Mutations in a nanobody designed against Enterobacteriaceae lysozyme

Target, a lysozyme from Enterobacteriaceae: MPHISSRFSSACIAFIKQWQGLSLEKYRDRQGNWVIGYGHMLTPDETLTFITPDQAEAFLLDDLNSCDMLLQNCLPELNDRFQRETLIALMFSIGHQRFYH

Starting nanobody, numbered sequentially rather than by an antibody scheme: QVQLQESGGGLVQPGGSLRLSCAASGDISGIDIDGWYRQAPGHQRELVAVKISPDSTVYTESVKGRFTISRDNARKMVYLQMNSLKPEDTAVYYCNALYFFYARGKLELYQYWGQGTQVTVSS

Folding the sequences together gives this model.
């Protein structure tokens, strides 16, 4: 399994962590979604109430990889690393402002 | 469903200018990311410009300094101002819109395309 942190710059990861903040206990956001860690949105079948810092890190990296996969599908022409990371951070941020069933 | 319609294409001399418009209509409350693509005969579609946020825009290298993407949220319009046009800019130009959301804890997207508008730059 490739190490997700090697795909993203440490500056990008640090920026997202700082922007999101850390919660080791789940909480409801303004839209009523359950959130934990560095802004990880819990799925309906995730029953977590508390996580460790290592689990928060793992959730963040999996979420960023999911954003990167979507970006590869919709904007494969965007090859500049800084531009890709900027858009990934935006995609991550935008998704937290919406709730669908 | 969101529908996108481009306008403003046409024939122009090298060094001239055109302004492309993209009208968004339908039942979506907003578009997160707006972009313009182009496709010349015998070439793959290429990204021209994408507006990532109010303060951040990405342009393909060949159009930097000549093209400007902008958005009017009140009218649901996206524009591409094209200055100092070159024969290499000849293509069908497409408007593109992306809408990101979380569904059941997973990040999803809707992607919308217009039908295209022809831009021809010739002497």
């Amino acid at each position: 399994m490739p190490h997700i942190s090697s795909r993203f710059s440490s500056a990008c990861i640090a920026f997202i962590k700082q922007w999101q903040g850390l919660s080791l206990e789940k909480y409801r956001d303004r839209q009523g979604n359950w959130v934990i860690g560095y802004g990880h949105m819990l799925t309906p079948d995730e029953t977590l109430t508390f996580i460790t810092p290592d689990q928060a890190e793992a959730f963040l990296l999996d979420d960023l990889n999911s954003c990167d996969m979507l970006l590869q599908n919709c904007l494969p022409e965007l090859n500049d690393r800084f531009q890709r990371e900027t858009l990934i951070a935006l995609m991550f941020s935008i998704g937290h402002q919406r709730f669908y069933h | 469903q969101v529908q996108l319609q481009e306008s403003g294409g046409g024939l122009v001399q090298p060094g001239g200018s055109l302004r492309l418009s993209c009208a968004a209509s339908g039942d979506i409350s907003g578009i997160d990311i707006d972009g313009w693509y182009r496709q010349a005969p015998g070439h793959q579609r290429e990204l021209v410009a994408v507006k990532i946020s109010p303060d951040s825009t990405v342009y393909t290298e060949s159009v930097k300094g000549r093209f400007t993407i902008s958005r009017d949220n009140a009218r649901k319009m996206v524009y591409l101002q094209m200055n100092s046009l070159k024969p290499e800019d000849t293509a069908v130009y497409y408007c593109n819109a992306l809408y990101f959301f979380y569904a059941r804890g997973k990040l999803e997207l809707y992607q919308y395309w217009g039908q295209g508008t022809q831009v021809t730059v010739s002497s």

The structures and binding effects described here may be plausible, but all are computed and none is measured.

(1) V58→S, in CDR2, lowers predicted affinity. The valine rests against target L78 and Q83, whereas the variant cannot be placed on the target reliably. Lost nonpolar contact may contribute, but the cause is uncertain. The starting design remains the parent sequence.

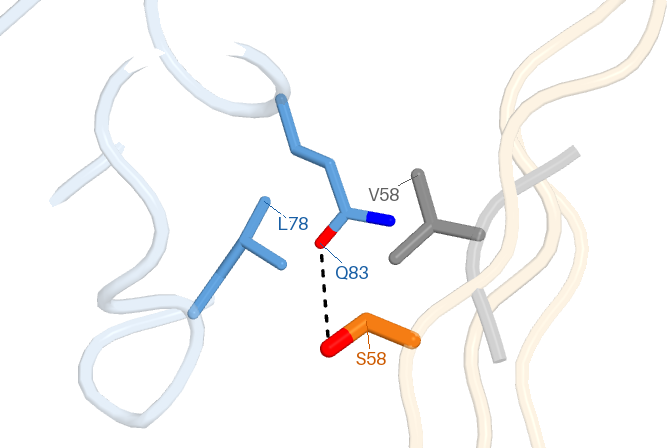
V58→S beside target L78 and Q83, with the old side chain gray, the new one orange and target residues blue. Throughout, dashed lines are the polar contacts of just the one model drawn; the text follows the consensus of the predictions, so the two can differ.

(2) L98→R, in CDR3, leaves predicted affinity about level. Arginine retains the leucine's contact with target C74 and hydrogen bonds to that residue's backbone, while binder V50 gains contact with target L75. These additions bring no clear benefit, and the mutation is not kept.

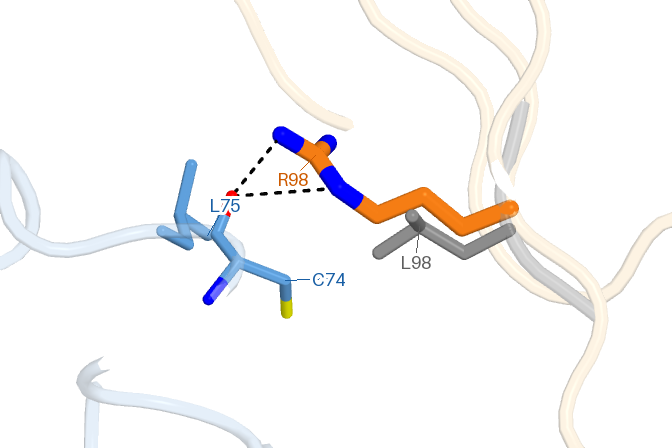
L98→R with target C74 and L75.

(3) With L107→I, in CDR3, predicted affinity falls sharply. Leucine lies against the target's helical residues L70 and M91, but the isoleucine variant has no dependable binding pose. Since the two are isomers, shape is the likely issue: branching close to the backbone may suit this site poorly. Leucine stays.

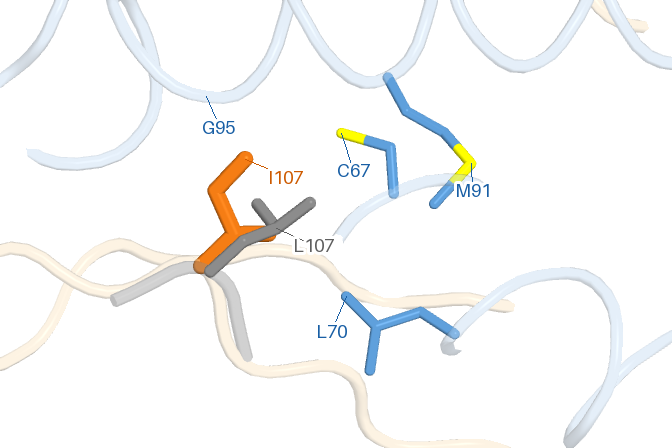
L107→I with target C67, L70, M91 and G95.

(4) The L98→K variant is predicted to bind better. Lysine reaches target L75 as well as C74, probably using its long, flexible hydrocarbon stem. CDR2 contacts also shift: V50 meets target L75, I52 meets target L78, and S56 hydrogen bonds to target Q83. Binder V58 loosens from target L78 and Q83, and binder F101 from target R98. Arginine did not help at this position, so positive charge alone is an unlikely explanation. This variant becomes the parent sequence.

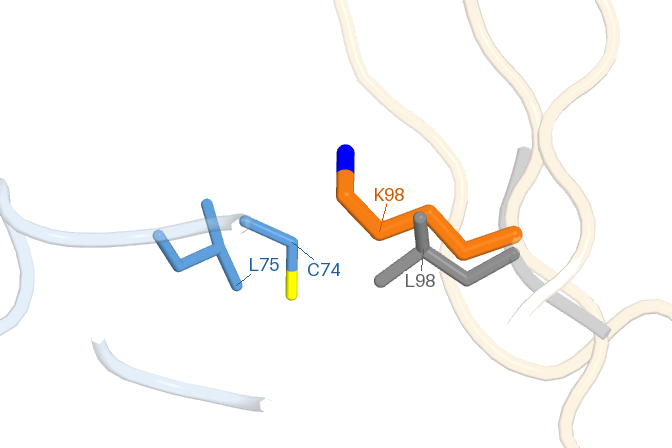
L98→K with target C74 and L75.

(5) Y99→W, in CDR3, makes little difference to predicted affinity. Either ring lies against target R98, a common pairing for aromatic side chains and arginine, although binder L107 loses a contact with target C67. The larger ring offers no evident advantage and is not adopted.

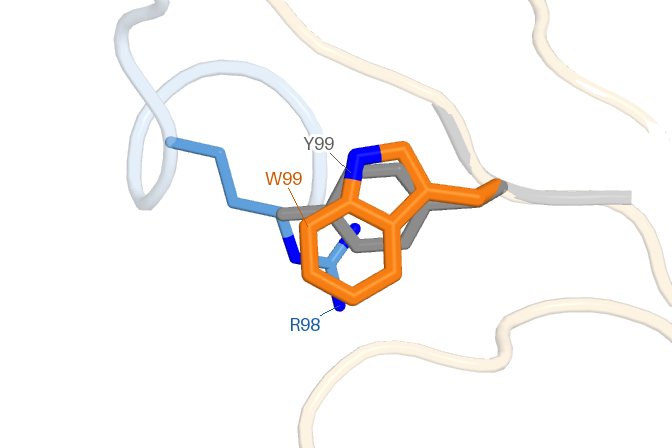
Y99→W beside target R98.

(6) After R104→K, in CDR3, predicted affinity is essentially unchanged. Both long, basic side chains touch P44 in a target loop, suggesting that this contact does not need arginine's guanidinium group. The parent sequence is retained.

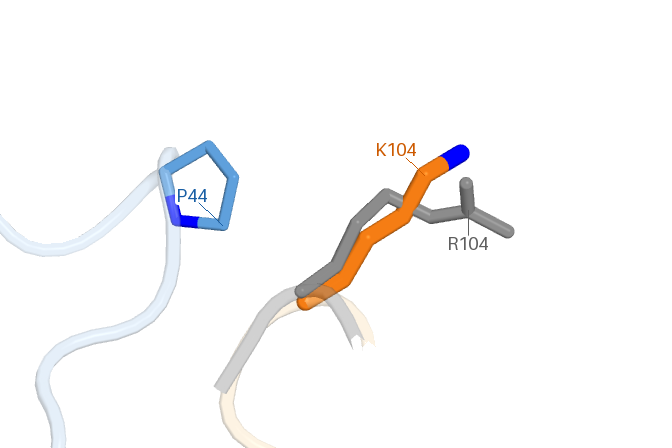
R104→K beside target P44.

(7) F100→W + R104→Y, both in CDR3, is predicted to bind worse. Tryptophan keeps the phenylalanine's contact with target M91 and adds target L87, but the backbone hydrogen bond to target R98 disappears. Tyrosine still touches target P44. The bulkier ring at position 100 may displace the binder's backbone, though the two mutations cannot be judged separately. Neither is kept.

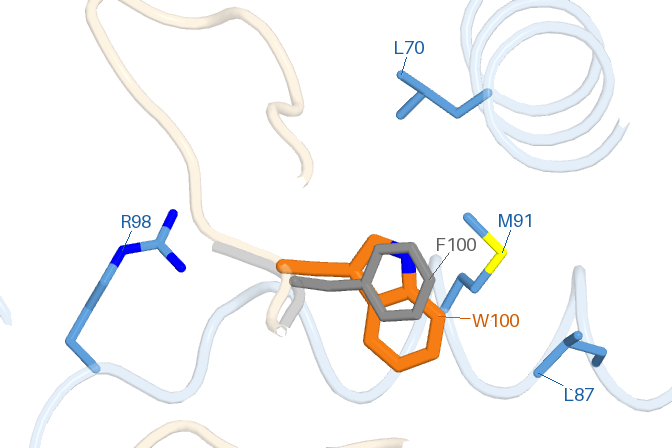
F100→W with target L70, L87, M91 and R98.

(8) For Y99→F, predicted affinity holds steady. Without the hydroxyl, the ring has no persistent target contact, and the backbone hydrogen bond from binder G30 to target R98 is also lost. Both interactions therefore appear dispensable here. Tyrosine remains.

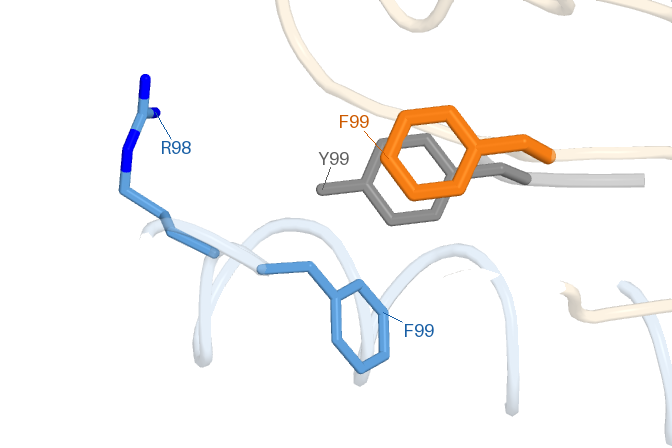
Y99→F with target R98 and F99.

(9) G30→A + V58→I, in CDR1 and CDR2 respectively, is predicted to bind about as well as the parent sequence. Alanine loses the glycine's backbone hydrogen bond to target R98. Isoleucine settles against target L78, where valine only grazes target E77, L78 and Q83, and binder R104 leaves target P44. The effects may cancel or may each be small, and the pair is dropped.

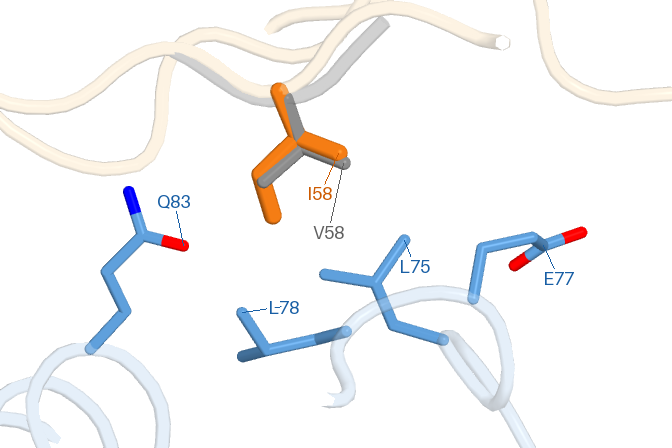
V58→I with target L75, E77, L78 and Q83.

(10) Predicted affinity falls with V50→D, in CDR2. Aspartate still touches target L75, but binder I52 loses target L78 and binder R104 loses target P44. A carboxylate beside leucine probably gives up water without finding a polar partner, so valine is retained.

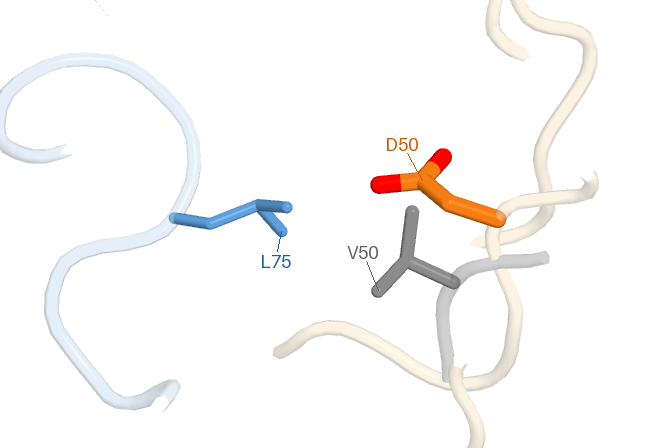
V50→D beside target L75.

(11) Y102→V, in CDR3, reduces predicted affinity. Tyrosine contacts target M41, G95 and H96 and forms a backbone-to-backbone hydrogen bond with target Y100. Valine keeps only the M41 and G95 contacts, and binder L107 parts from target C67. A short, branched side chain may fill this space between target loops poorly. The mutation is discarded.

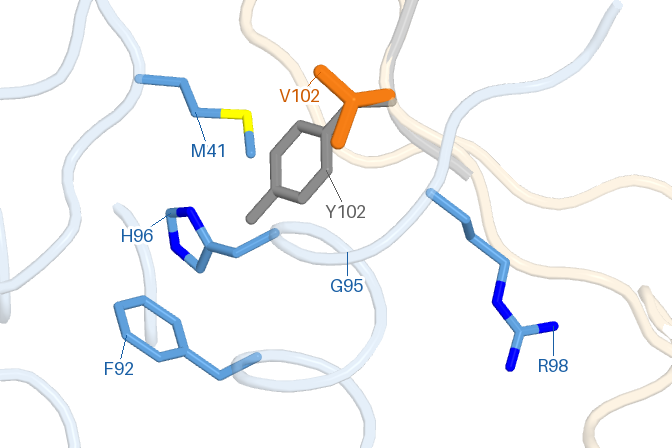
Y102→V with target M41, F92, G95, H96 and R98.

(12) D32→S, in CDR1, has no clear effect on predicted affinity. The salt bridge to target R98 is lost, and serine finds no lasting partner. Target R98 also loses its contact with binder Y99 and its hydrogen bonds to the backbones of binder G30 and F100, while binder I31 gains target I94. That so much can go suggests the R98 network contributes modestly, or that the new nonpolar contact compensates. Aspartate stays.

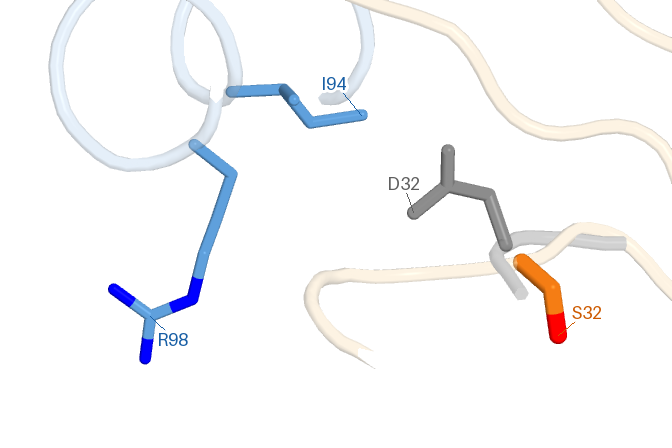
D32→S with target I94 and R98.

(13) With Y102→R, predicted affinity rises. Arginine contacts target M41 and G95 but lacks the tyrosine's contact with target H96 and backbone bond to target Y100. Valine has the same partners and is predicted to bind worse, so the contacts do not explain the gain, though length or charge may matter. This variant, carrying K98 and R102, is the new parent sequence.

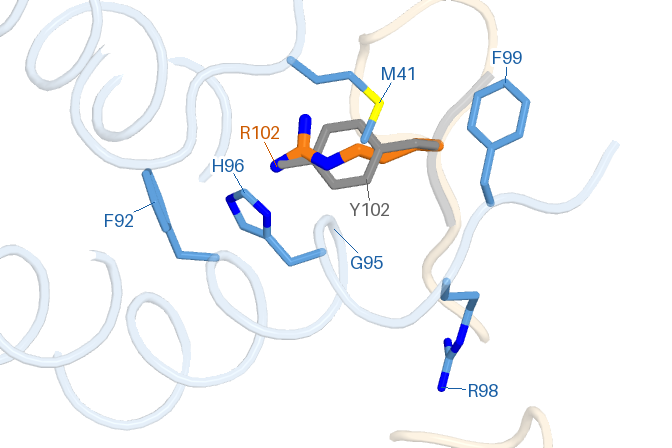
Y102→R with target M41, F92, G95, H96, R98 and F99.

(14) The Y99→E variant is predicted to bind worse. Glutamate might be expected to pair with target R98, yet it makes no stable target contact. R98 also loses its salt bridge with binder D32 and its hydrogen bond to the backbone of binder F100, which gains contact with target C74. Similar losses are tolerated in variant 12, so they are an incomplete explanation. An aromatic ring at position 99 may help support CDR3, and tyrosine is kept.

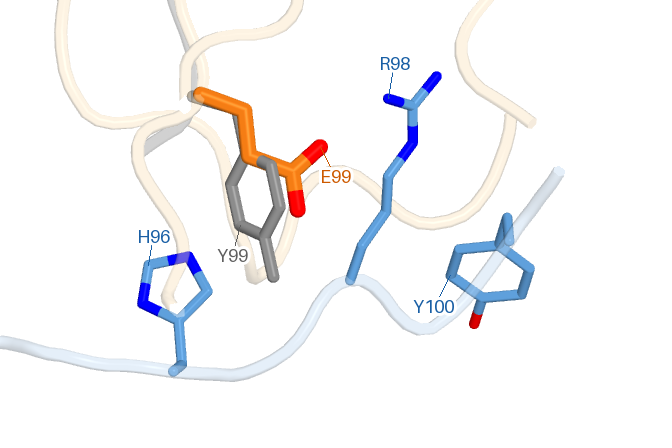
Y99→E with target H96, R98 and Y100.

(15) F101→Q + R102→H, both in CDR3, lowers predicted affinity. Phenylalanine only brushes target R98, and glutamine has no consistent partner. Histidine keeps target M41 but loses target G95, while the backbone of binder T57 gains a hydrogen bond to target Q83. Shortening residue 102 may be costly, but the loss of the ring at 101 could also be responsible. Neither mutation is carried forward.

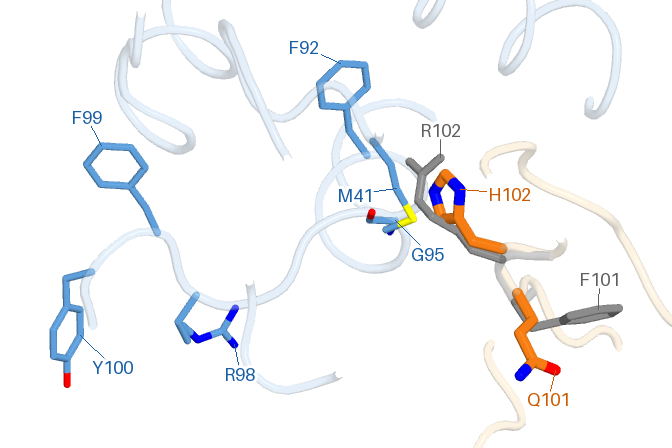
F101→Q + R102→H with target M41, F92, G95, R98, F99 and Y100.

(16) For V58→S + L107→F, predicted affinity rises. Serine, like valine in the parent sequence, makes only glancing contact with target L78 and Q83. Phenylalanine trades the leucine's contact with target L70 for D63, C67 and F92, while keeping M91. Elsewhere, binder D32 meets target L90, the backbone of binder T57 hydrogen bonds to target Q83, and binder R102 hydrogen bonds to the backbone of target G39. A broad ring plausibly fills the space between the target helices better, but neither mutation is tested alone in this background. Serine may be tolerated, unlike in variant 1, because position 58 has already loosened from the target. Both mutations enter the parent sequence.

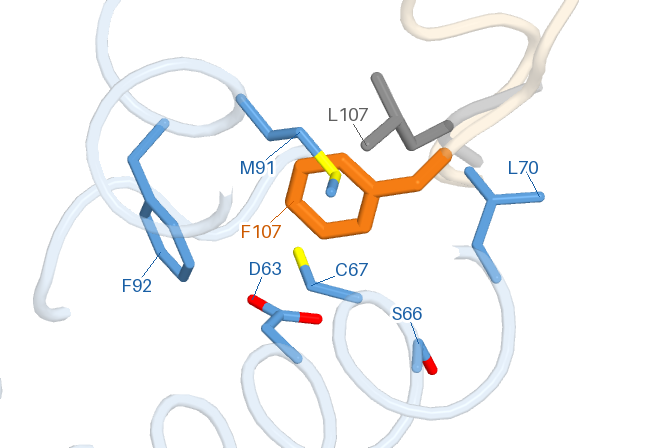
L107→F with target D63, S66, C67, L70, M91 and F92.

(17) F100→P + F107→L is predicted to bind far worse. Proline preserves the backbone hydrogen bond to target R98 and the contact with target M91, and adds target I94, but it gives up target L70, L71 and C74. Leucine returns to target L70 and M91, abandoning D63, C67 and F92. The contact of binder D32 with target L90 and the bond from binder R102 to target G39 also vanish. Removing both rings probably leaves the hydrophobic surface poorly covered, though their shares are unknown. The pair is rejected.

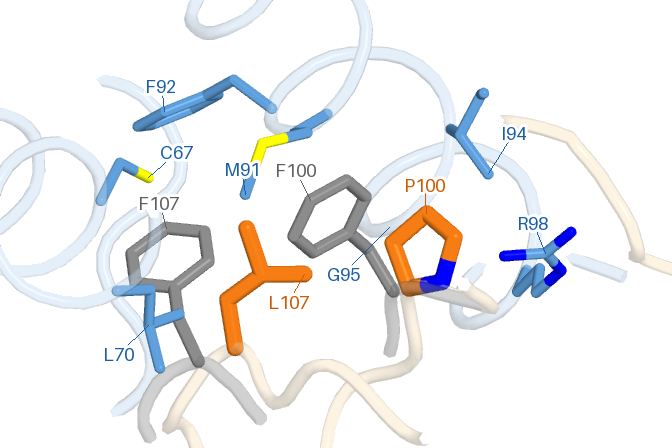
F100→P + F107→L with target C67, L70, M91, F92, I94, G95 and R98.

The best design is variant 16, which carries V58→S + L98→K + Y102→R + L107→F. It is predicted to bind far better than the starting nanobody, with moderate confidence in the modelled interface.

Final sequence: QVQLQESGGGLVQPGGSLRLSCAASGDISGIDIDGWYRQAPGHQRELVAVKISPDSTSYTESVKGRFTISRDNARKMVYLQMNSLKPEDTAVYYCNAKYFFRARGKFELYQYWGQGTQVTVSS

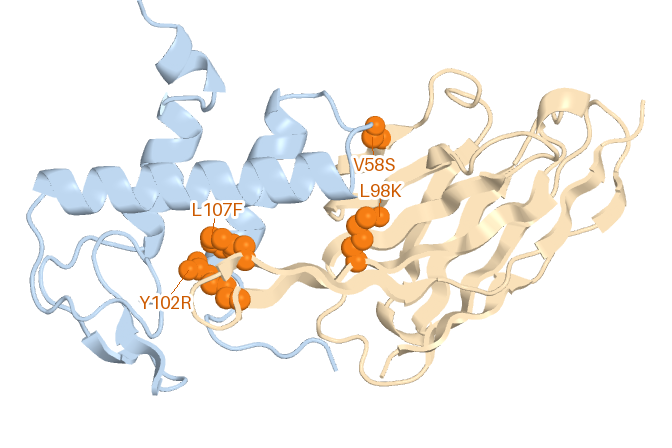
The final complex, with the target pale blue, the binder pale orange and side chains that differ from the start as orange spheres.

The predictions favor a binder that covers this target's largely hydrophobic helical surface with CDR3. Binder F100 lies on target L70, L71, C74 and M91, and F107 on target D63, C67, M91 and F92, with binder L109 also covering target L70 and C74. The support for both phenylalanines comes from paired mutations. Lysine is preferred at binder position 98, against target C74 and L75, and arginine at 102, near target G39 and M41. Nonpolar residues at binder positions 33, 47, 50 and 52 cover target L75, L78 and L87, while binder S56 and the T57 backbone hydrogen bond to target Q83. Binder position 99 accepts any of the three aromatic residues tried, and the polar contacts with target R98 appear less critical. The predictions argue against acidic residues at binder positions 50 and 99, valine at 102, isoleucine at 107 and, less certainly, tryptophan or proline at 100.